# A minibinder for a Rhizoctonia solani integrase zinc-binding domain protein

The target was an integrase zinc-binding domain-containing protein from the fungus Rhizoctonia solani, possibly a single domain of it.

Target sequence: MLPAEVFANTSEEELEIVTEVRSKLREDPSLEPIIQFLTEDADNAPPSIRKAYRDYDWEEDLLWYRGKLVVPDSEPLKEQLLREFHNSPLAGHPGQQRTLELLSRNYWWPGMKSTAKEWVECCPVCQAN

The starting binder had 63 residues, with two helices joined by a loop.

Starting sequence: PSYEELIEILEELDRQIAAVARLIARDPDDKDAHMEAAALAREWWMYRRMLIAEERRREAENQ

Co-folded model of the target and the binder:
Amino acid sequence: MLPAEVFANTSEEELEIVTEVRSKLREDPSLEPIIQFLTEDADNAPPSIRKAYRDYDWEEDLLWYRGKLVVPDSEPLKEQLLREFHNSPLAGHPGQQRTLELLSRNYWWPGMKSTAKEWVECCPVCQAN
Amino acid sequence: PSYEELIEILEELDRQIAAVARLIARDPDDKDAHMEAAALAREWWMYRRMLIAEERRREAENQ
């Protein structure tokens, strides 16, 4: 399966994140029309909706944007990912560009660049430098 | 709304969605543009369902 193959070396934490994403996708009102477009008869959609959503795919009850897993608008989920790629001992508090790069390997949400910037700017460890 | 009013509403929403789609194409990270597209698309589908219901009602009356 394409989603499983994308996460072939997935840790148990990443599997938990994917499970949580799957459960919350339909709760996000900004994603609802995209999911409707991809799962309903697209022939009824106007060209404008087709153009707006052409880079999205629906697979295994997950939403994908240009091969990245779309994360719903959930503060706990976004914080969990930011902690993994910025705060964790393995990540080592990289700057905002590196944090964004690590997130961008497998994940996407609108405003992700700004979210990563704000997280690093507000990080006490990074501010102490 | 009448059948003709529904057609006009859907056409205006299509123009607005096309404009927002161009913003998204220029900056895919523009959160406000994504939220606006979602709101407009939800309205489009709502009025589309109303239009289909009105077409079926008119067809039944003309039989």
């Amino acid at each position: 399966m394409l989603p499983a193959e994308v996460f072939a070396n997935t840790s148990e934490e990443e599997l938990e994140i994917v499970t949580e994403v799957r459960s919350k996708l339909r709760e996000d009102p900004s994603l609802e029309p995209i999911i409707q477009f991809l799962t309903e008869d697209a022939d009824n959609a106007p060209p404008s909706i087709r153009k707006a959503y052409r880079d999205y795919d629906w697979e295994e009850d997950l939403l994908w944007y240009r091969g990245k897993l779309v994360v719903p608008d959930s503060e706990p989920l976004k914080e969990q990912l930011l902690r993994e790629f910025h705060n964790s001992p393995l990540a080592g508090h990289p700057g905002q560009q590196r944090t964004l790069e690590l997130l961008s390997r497998n994940y996407w949400w609108p405003g992700m660049k700004s979210t990563a910037k704000e997280w690093v700017e507000c990080c006490p460890v990074c501010q102490a430098n | 709304p009448s059948y003709e009013e529904l057609i006009e509403i859907l056409e205006e929403l299509d123009r607005q969605i096309a404009a927002v789609a161009r913003l998204i194409a220029r900056d895919p990270d523009d959160k406000d543009a994504h939220m606006e597209a979602a709101a407009l698309a939800r309205e489009w589908w709502m009025y589309r369902r109303m239009l289909i219901a009105e077409e079926r009602r008119r067809e039944a009356e003309n039989q």

The site on the target included helical residues P33, Q36, F37, S48, I49, A52 and Y53, loop residues P29, S30 and P46, and the stretch from W108 to S114. Every structure and outcome described here was computed, and none was measured. Each variant was made from, and compared with, the best design so far, called the template.

1. The expectation from modelling was that A38K greatly weakened binding. In the binder's second helix, A38 had rested against target S30 and P33, whereas the lysine variant could not be placed reliably on the target. A long, charged side chain probably had no room there, and alanine was retained.

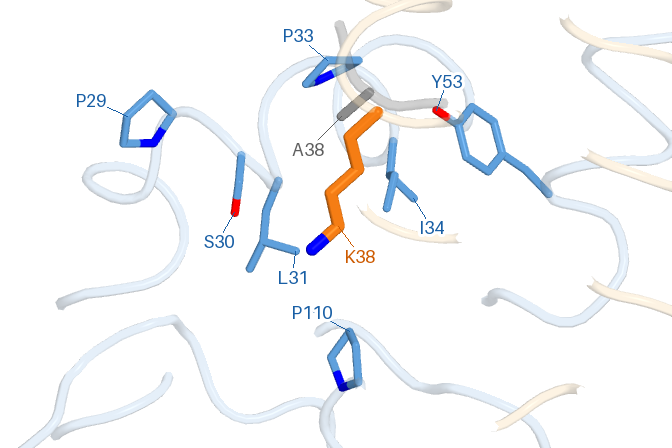
Binder edit A38K near target S30 and P33, with the old side chain gray, the new one orange and target residues blue. Throughout, dashed lines are the polar contacts of just the one model drawn; only those that persist from model to model count as bonds in the text.

2. Following P28A, the target was predicted to be bound about as well as by the template. Proline in the binder's loop had only grazed target Y65, R66 and W108. Alanine settled against Y65, while binder W45 lost contact with target N44. The position appeared peripheral, and the edit was not adopted.

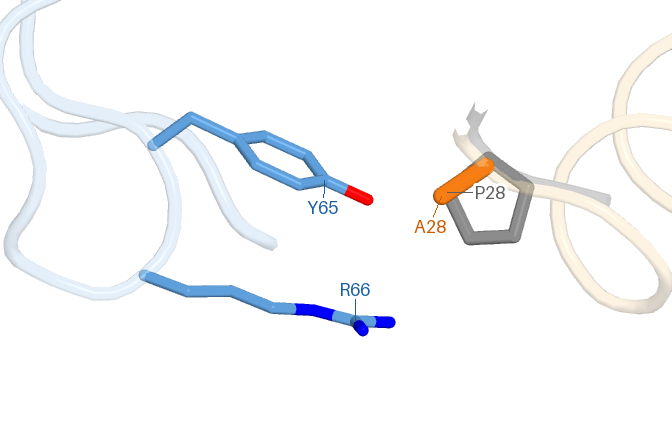
Binder edit P28A beside target Y65 and R66.

3. H34N was examined next, and the prediction was enhanced binding. Histidine, early in the binder's second helix, had touched target W108 and P110. Asparagine kept only P110, and binder K31 lost its own contact with that proline. The contacts did not explain the gain, although a smaller polar group may have fitted more easily. This variant became the template.

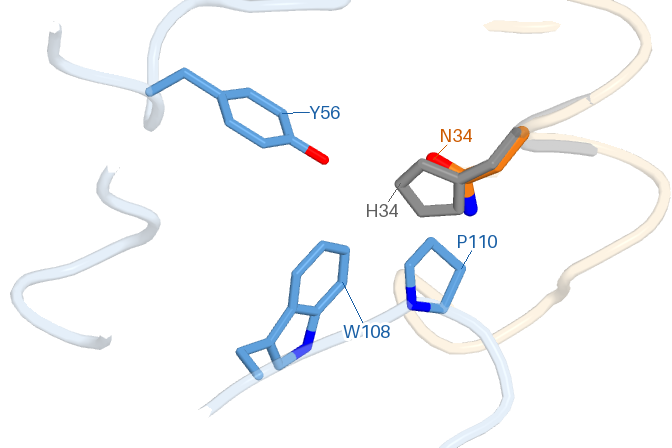
Binder edit H34N with target Y56, W108 and P110.

4. The A38L variant was predicted to bind far worse and was dropped. Alanine's fit against target S30 and P33 gave way to a complex with no dependable arrangement. Since uncharged leucine fared as poorly as lysine, bulk was the likelier problem for both.

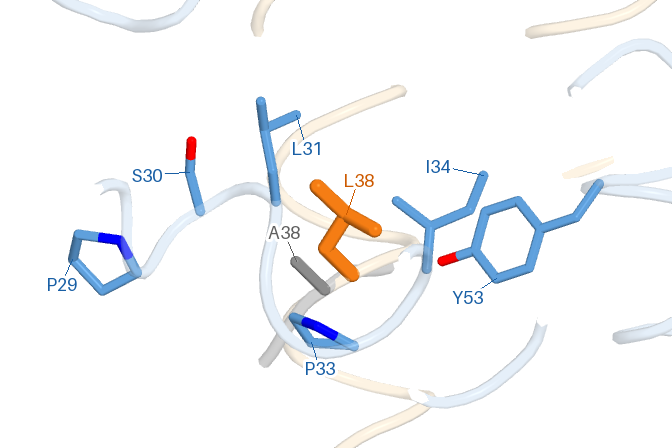
Binder edit A38L near target S30, P33 and I34.

5. Against the target, the W45F form was predicted to perform better than the template. Tryptophan in the binder's second helix had lain against target Q36 and A45. Phenylalanine kept Q36 and reached P33, F37 and I49, while binder K31 regained target P110. The smaller ring seemed to sit better in this largely nonpolar patch, and the edit was carried forward.

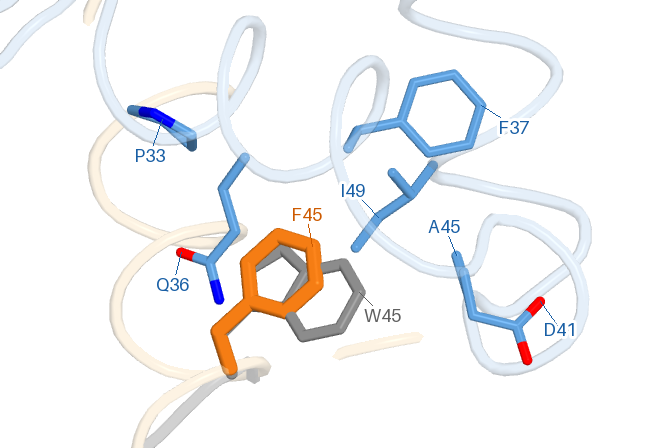
Binder edit W45F among target P33, Q36, F37, A45 and I49.

6. The calculations suggested that A21H greatly weakened binding. In the binder's first helix, both alanine and histidine touched target A52. With histidine, however, binder A41 lost target I49, and binder F45 lost target P33 and F37. The ring may have wedged the surfaces apart, disturbing the neighboring helix. Alanine stayed.

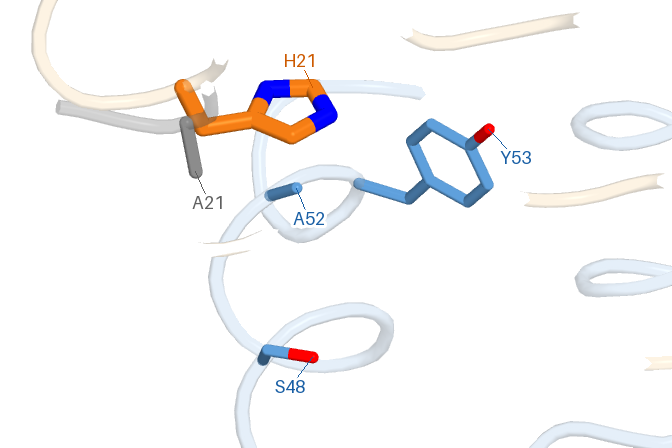
Binder edit A21H opposite target S48, A52 and Y53.

7. Following D14N, N34Y and R48Q together, the target was predicted to be bound far worse than by the template. D14, in the binder's first helix, had touched target P46 and formed both a hydrogen bond and a backbone hydrogen bond with S48. Asparagine lost the latter. In the second helix, Y34 added target W108 to the P110 contact, and Q48, like the arginine, only brushed target N44. Binder A38 regained target P33, but binder A41 lost I49 and F45 lost P33. No single edit could be blamed, and none was kept.

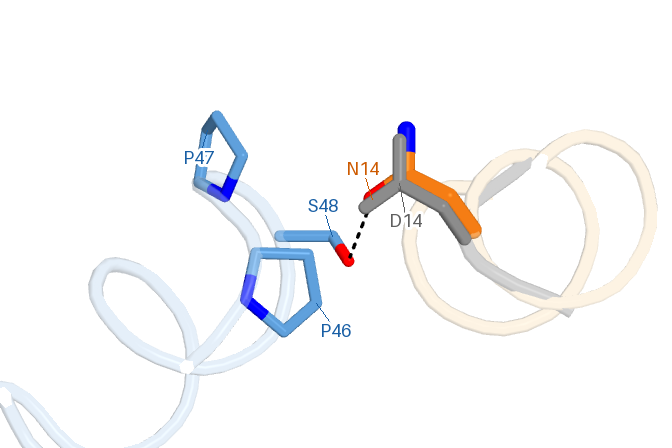
Binder edit D14N beside target P46, P47 and S48.

8. D14L was then examined alone, and the prediction was sharply reduced binding. Aspartate's contact with target P46 and hydrogen bonds to S48 gave way to an uncertain placement of the binder. Leucine's side chain cannot form hydrogen bonds, which suggested that this spot needed a polar partner. The template was unchanged.

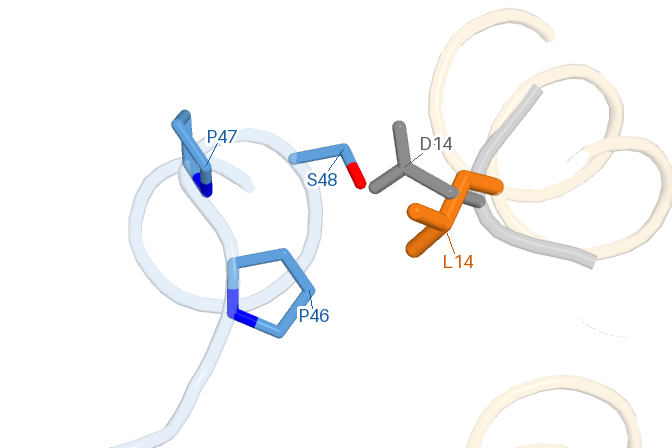
Binder edit D14L beside target P46, P47 and S48.

9. The A41P variant was predicted to bind far worse and was set aside. Alanine had nestled against target P33 and I49, but with proline no credible complex emerged. Proline lacks the amide hydrogen that a helix uses for its backbone bonds, so it probably distorted the binder's second helix.

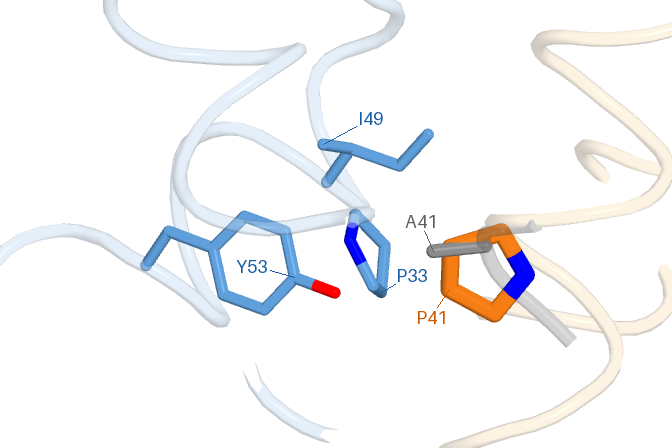
Binder edit A41P facing target P33, I49 and Y53.

10. Against the target, the D29N form was predicted to perform worse than the template. In the binder's loop, both residues hydrogen-bonded to the backbone of target G111 and M112. Asparagine traded packing against G111 for W108, while binder K31 lost target P110 and binder A41 lost I49. Negative charge may have suited this spot, where a target helix begins and K113 lies nearby. Aspartate was retained.

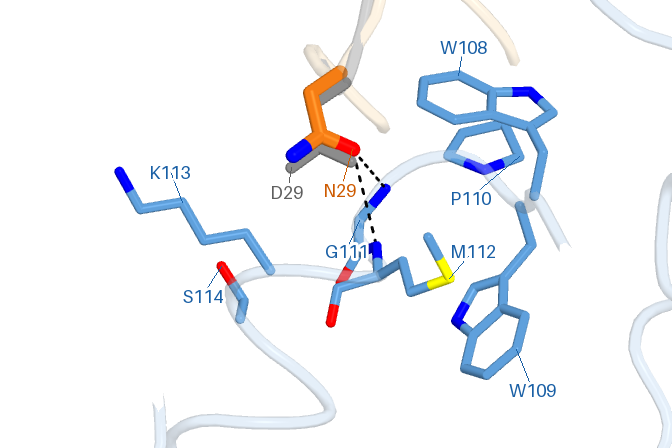
Binder edit D29N along target W108 to S114, including G111 and M112.

11. The modelled effect of D14I, I17V and R42Y together was a large weakening of binding. In the template, binder D14 had hydrogen-bonded to target S48, I17 in the same helix had leaned on S48 and I49, and R42 in the second helix had bonded to the backbone of target P29. The variant had no reliable bound arrangement and was discarded. The result resembled D14L, but the effects of the three edits could not be separated.

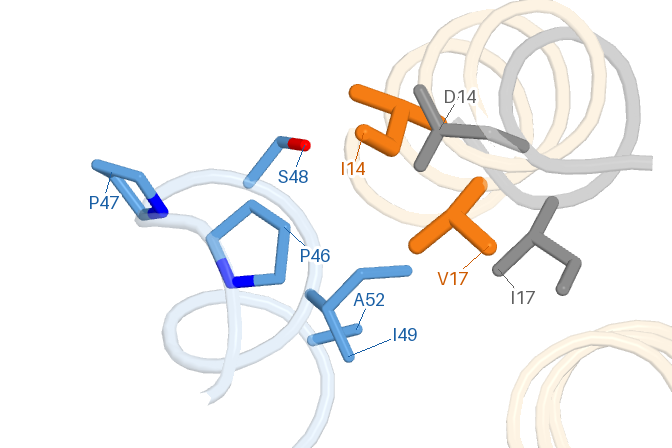
Binder edits D14I and I17V near target P46, S48, I49 and A52.

12. Following D14E, A21L and R49K, the target was predicted to be bound far worse than by the template. Binder E14 kept the charge and the contact with target P46 but lost the hydrogen bonds to S48. L21 still touched target A52, and K49, in the second helix, gave up arginine's marginal contact with target Q36. Binder I17 lost target S48, and both A41 and F45 lost I49. Longer side chains at 14 and 21 may have lifted the binder, though neither was isolated here. The edits were rejected.

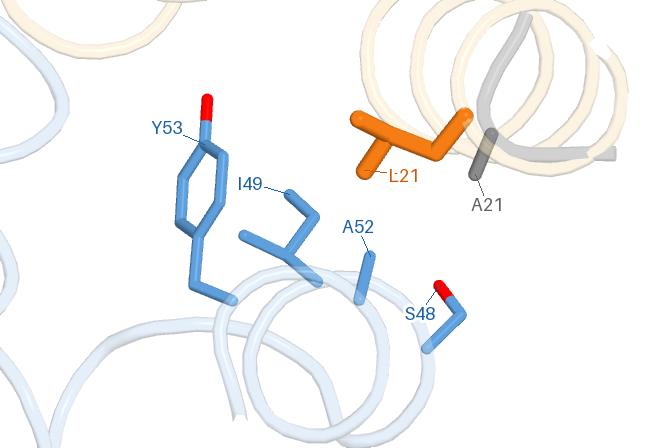
Binder edit A21L opposite target S48, I49, A52 and Y53.

13. F45I was examined next, and the prediction was reduced binding. Phenylalanine had spanned target P33, Q36, F37 and I49, whereas isoleucine reached only F37. Binder W44 picked up F37, but binder A41 lost I49. A branched aliphatic group apparently covered this patch less well than a flat ring, so phenylalanine stayed.

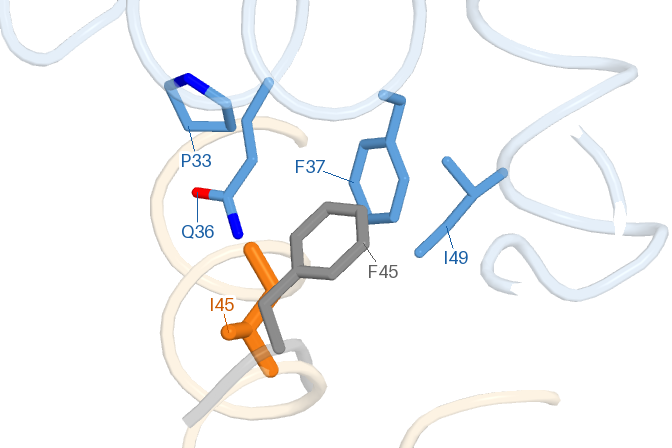
Binder edit F45I among target P33, Q36, F37 and I49.

14. The variant with A38S, A41V and R42S was predicted to bind better and became the template. All three edits lay in the binder's second helix. S38 stayed against target S30 and added a hydrogen bond to its backbone, while V41 added target Y53 to the contacts with P33 and I49. S42 gave up arginine's bond to target P29 and only skimmed P33. Binder K31 also lost target P110, and F45 lost I49. A small hydroxyl group and a modest gain in nonpolar bulk plausibly improved the fit, but the credit belonged to the set.

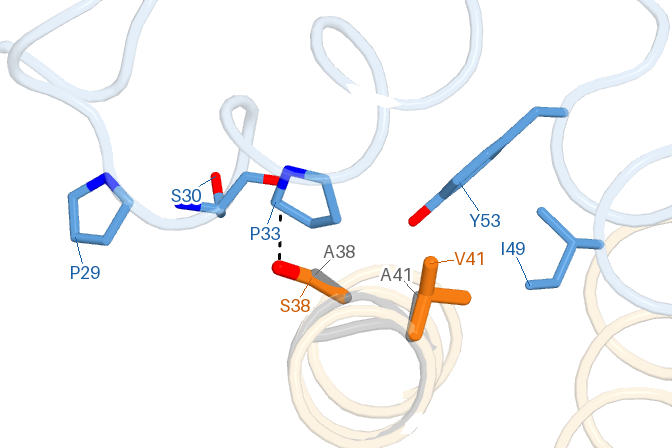
Binder edits A38S and A41V with target S30, P33, I49 and Y53.

15. Against the target, the I17M form was predicted to perform worse than the template. Methionine touched target S48 and I49, just as isoleucine had. Binder W44 gained target A45, but binder A21 lost K51 and F45 lost P33. The longer, more flexible side chain may have shifted the helices slightly. Isoleucine was retained.

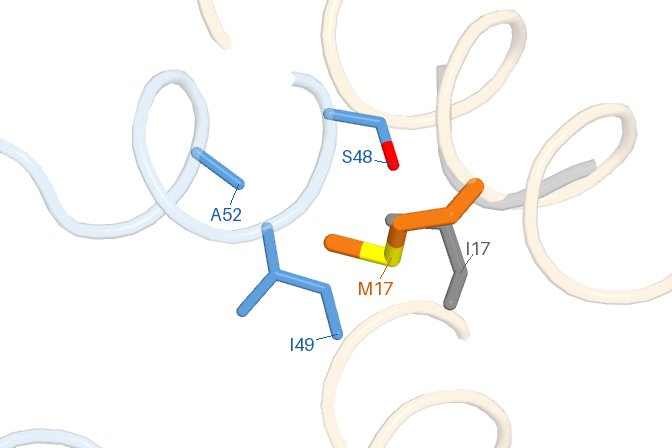
Binder edit I17M against target S48, I49 and A52.

16. Modelling indicated that F45W weakened binding. Phenylalanine had contacted target P33, Q36 and F37, whereas tryptophan kept Q36 and otherwise met target D41 and A45. As before, the larger ring seemed unable to settle into the nonpolar patch, and the edit was not adopted.

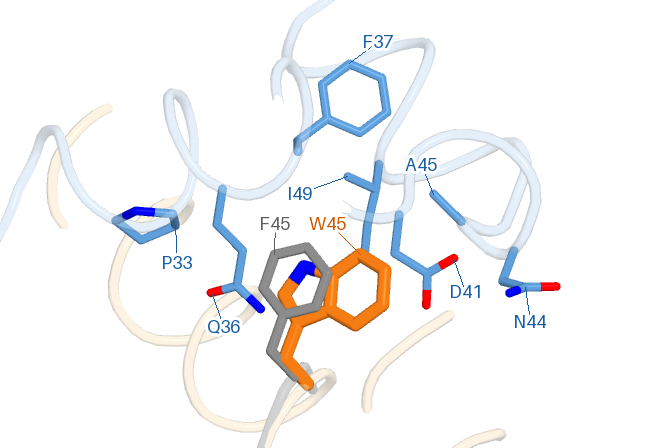
Binder edit F45W among target P33, Q36, F37, D41 and A45.

The best design overall was variant 14, carrying H34N, A38S, A41V, R42S and W45F. It was predicted to bind far better than the starting design, and its interface was modelled with confidence.

Final sequence: PSYEELIEILEELDRQIAAVARLIARDPDDKDANMEASALVSEWFMYRRMLIAEERRREAENQ

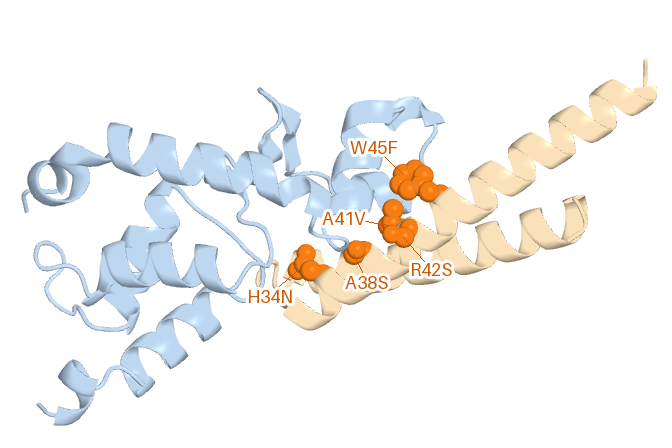
The final complex, with the target pale blue, the binder pale orange and side chains that differ from the start shown as orange spheres.

The predictions favored a binder with two aspartate anchors: D14 hydrogen-bonded to target S48, and D29 to the backbone of target G111 and M112. Between them lay a nonpolar core, with binder I17 against target S48 and I49, V41 against P33, I49 and Y53, and F45 against P33, Q36 and F37. Binder W44, never varied, covered target P46 and I49. Small side chains were favored at the close approaches, namely alanine at binder position 21 opposite target A52, and alanine or serine at 38 opposite S30. Asparagine was preferred to histidine at 34, beside target P110. Serine at 38 and valine at 41 were supported only jointly with R42S.

The predictions argued against bulk at binder positions 21 and 38, proline at 41, methionine at 17, and either tryptophan or isoleucine at 45. They also favored leaving both aspartates in place, as every variant that replaced one was expected to bind less well.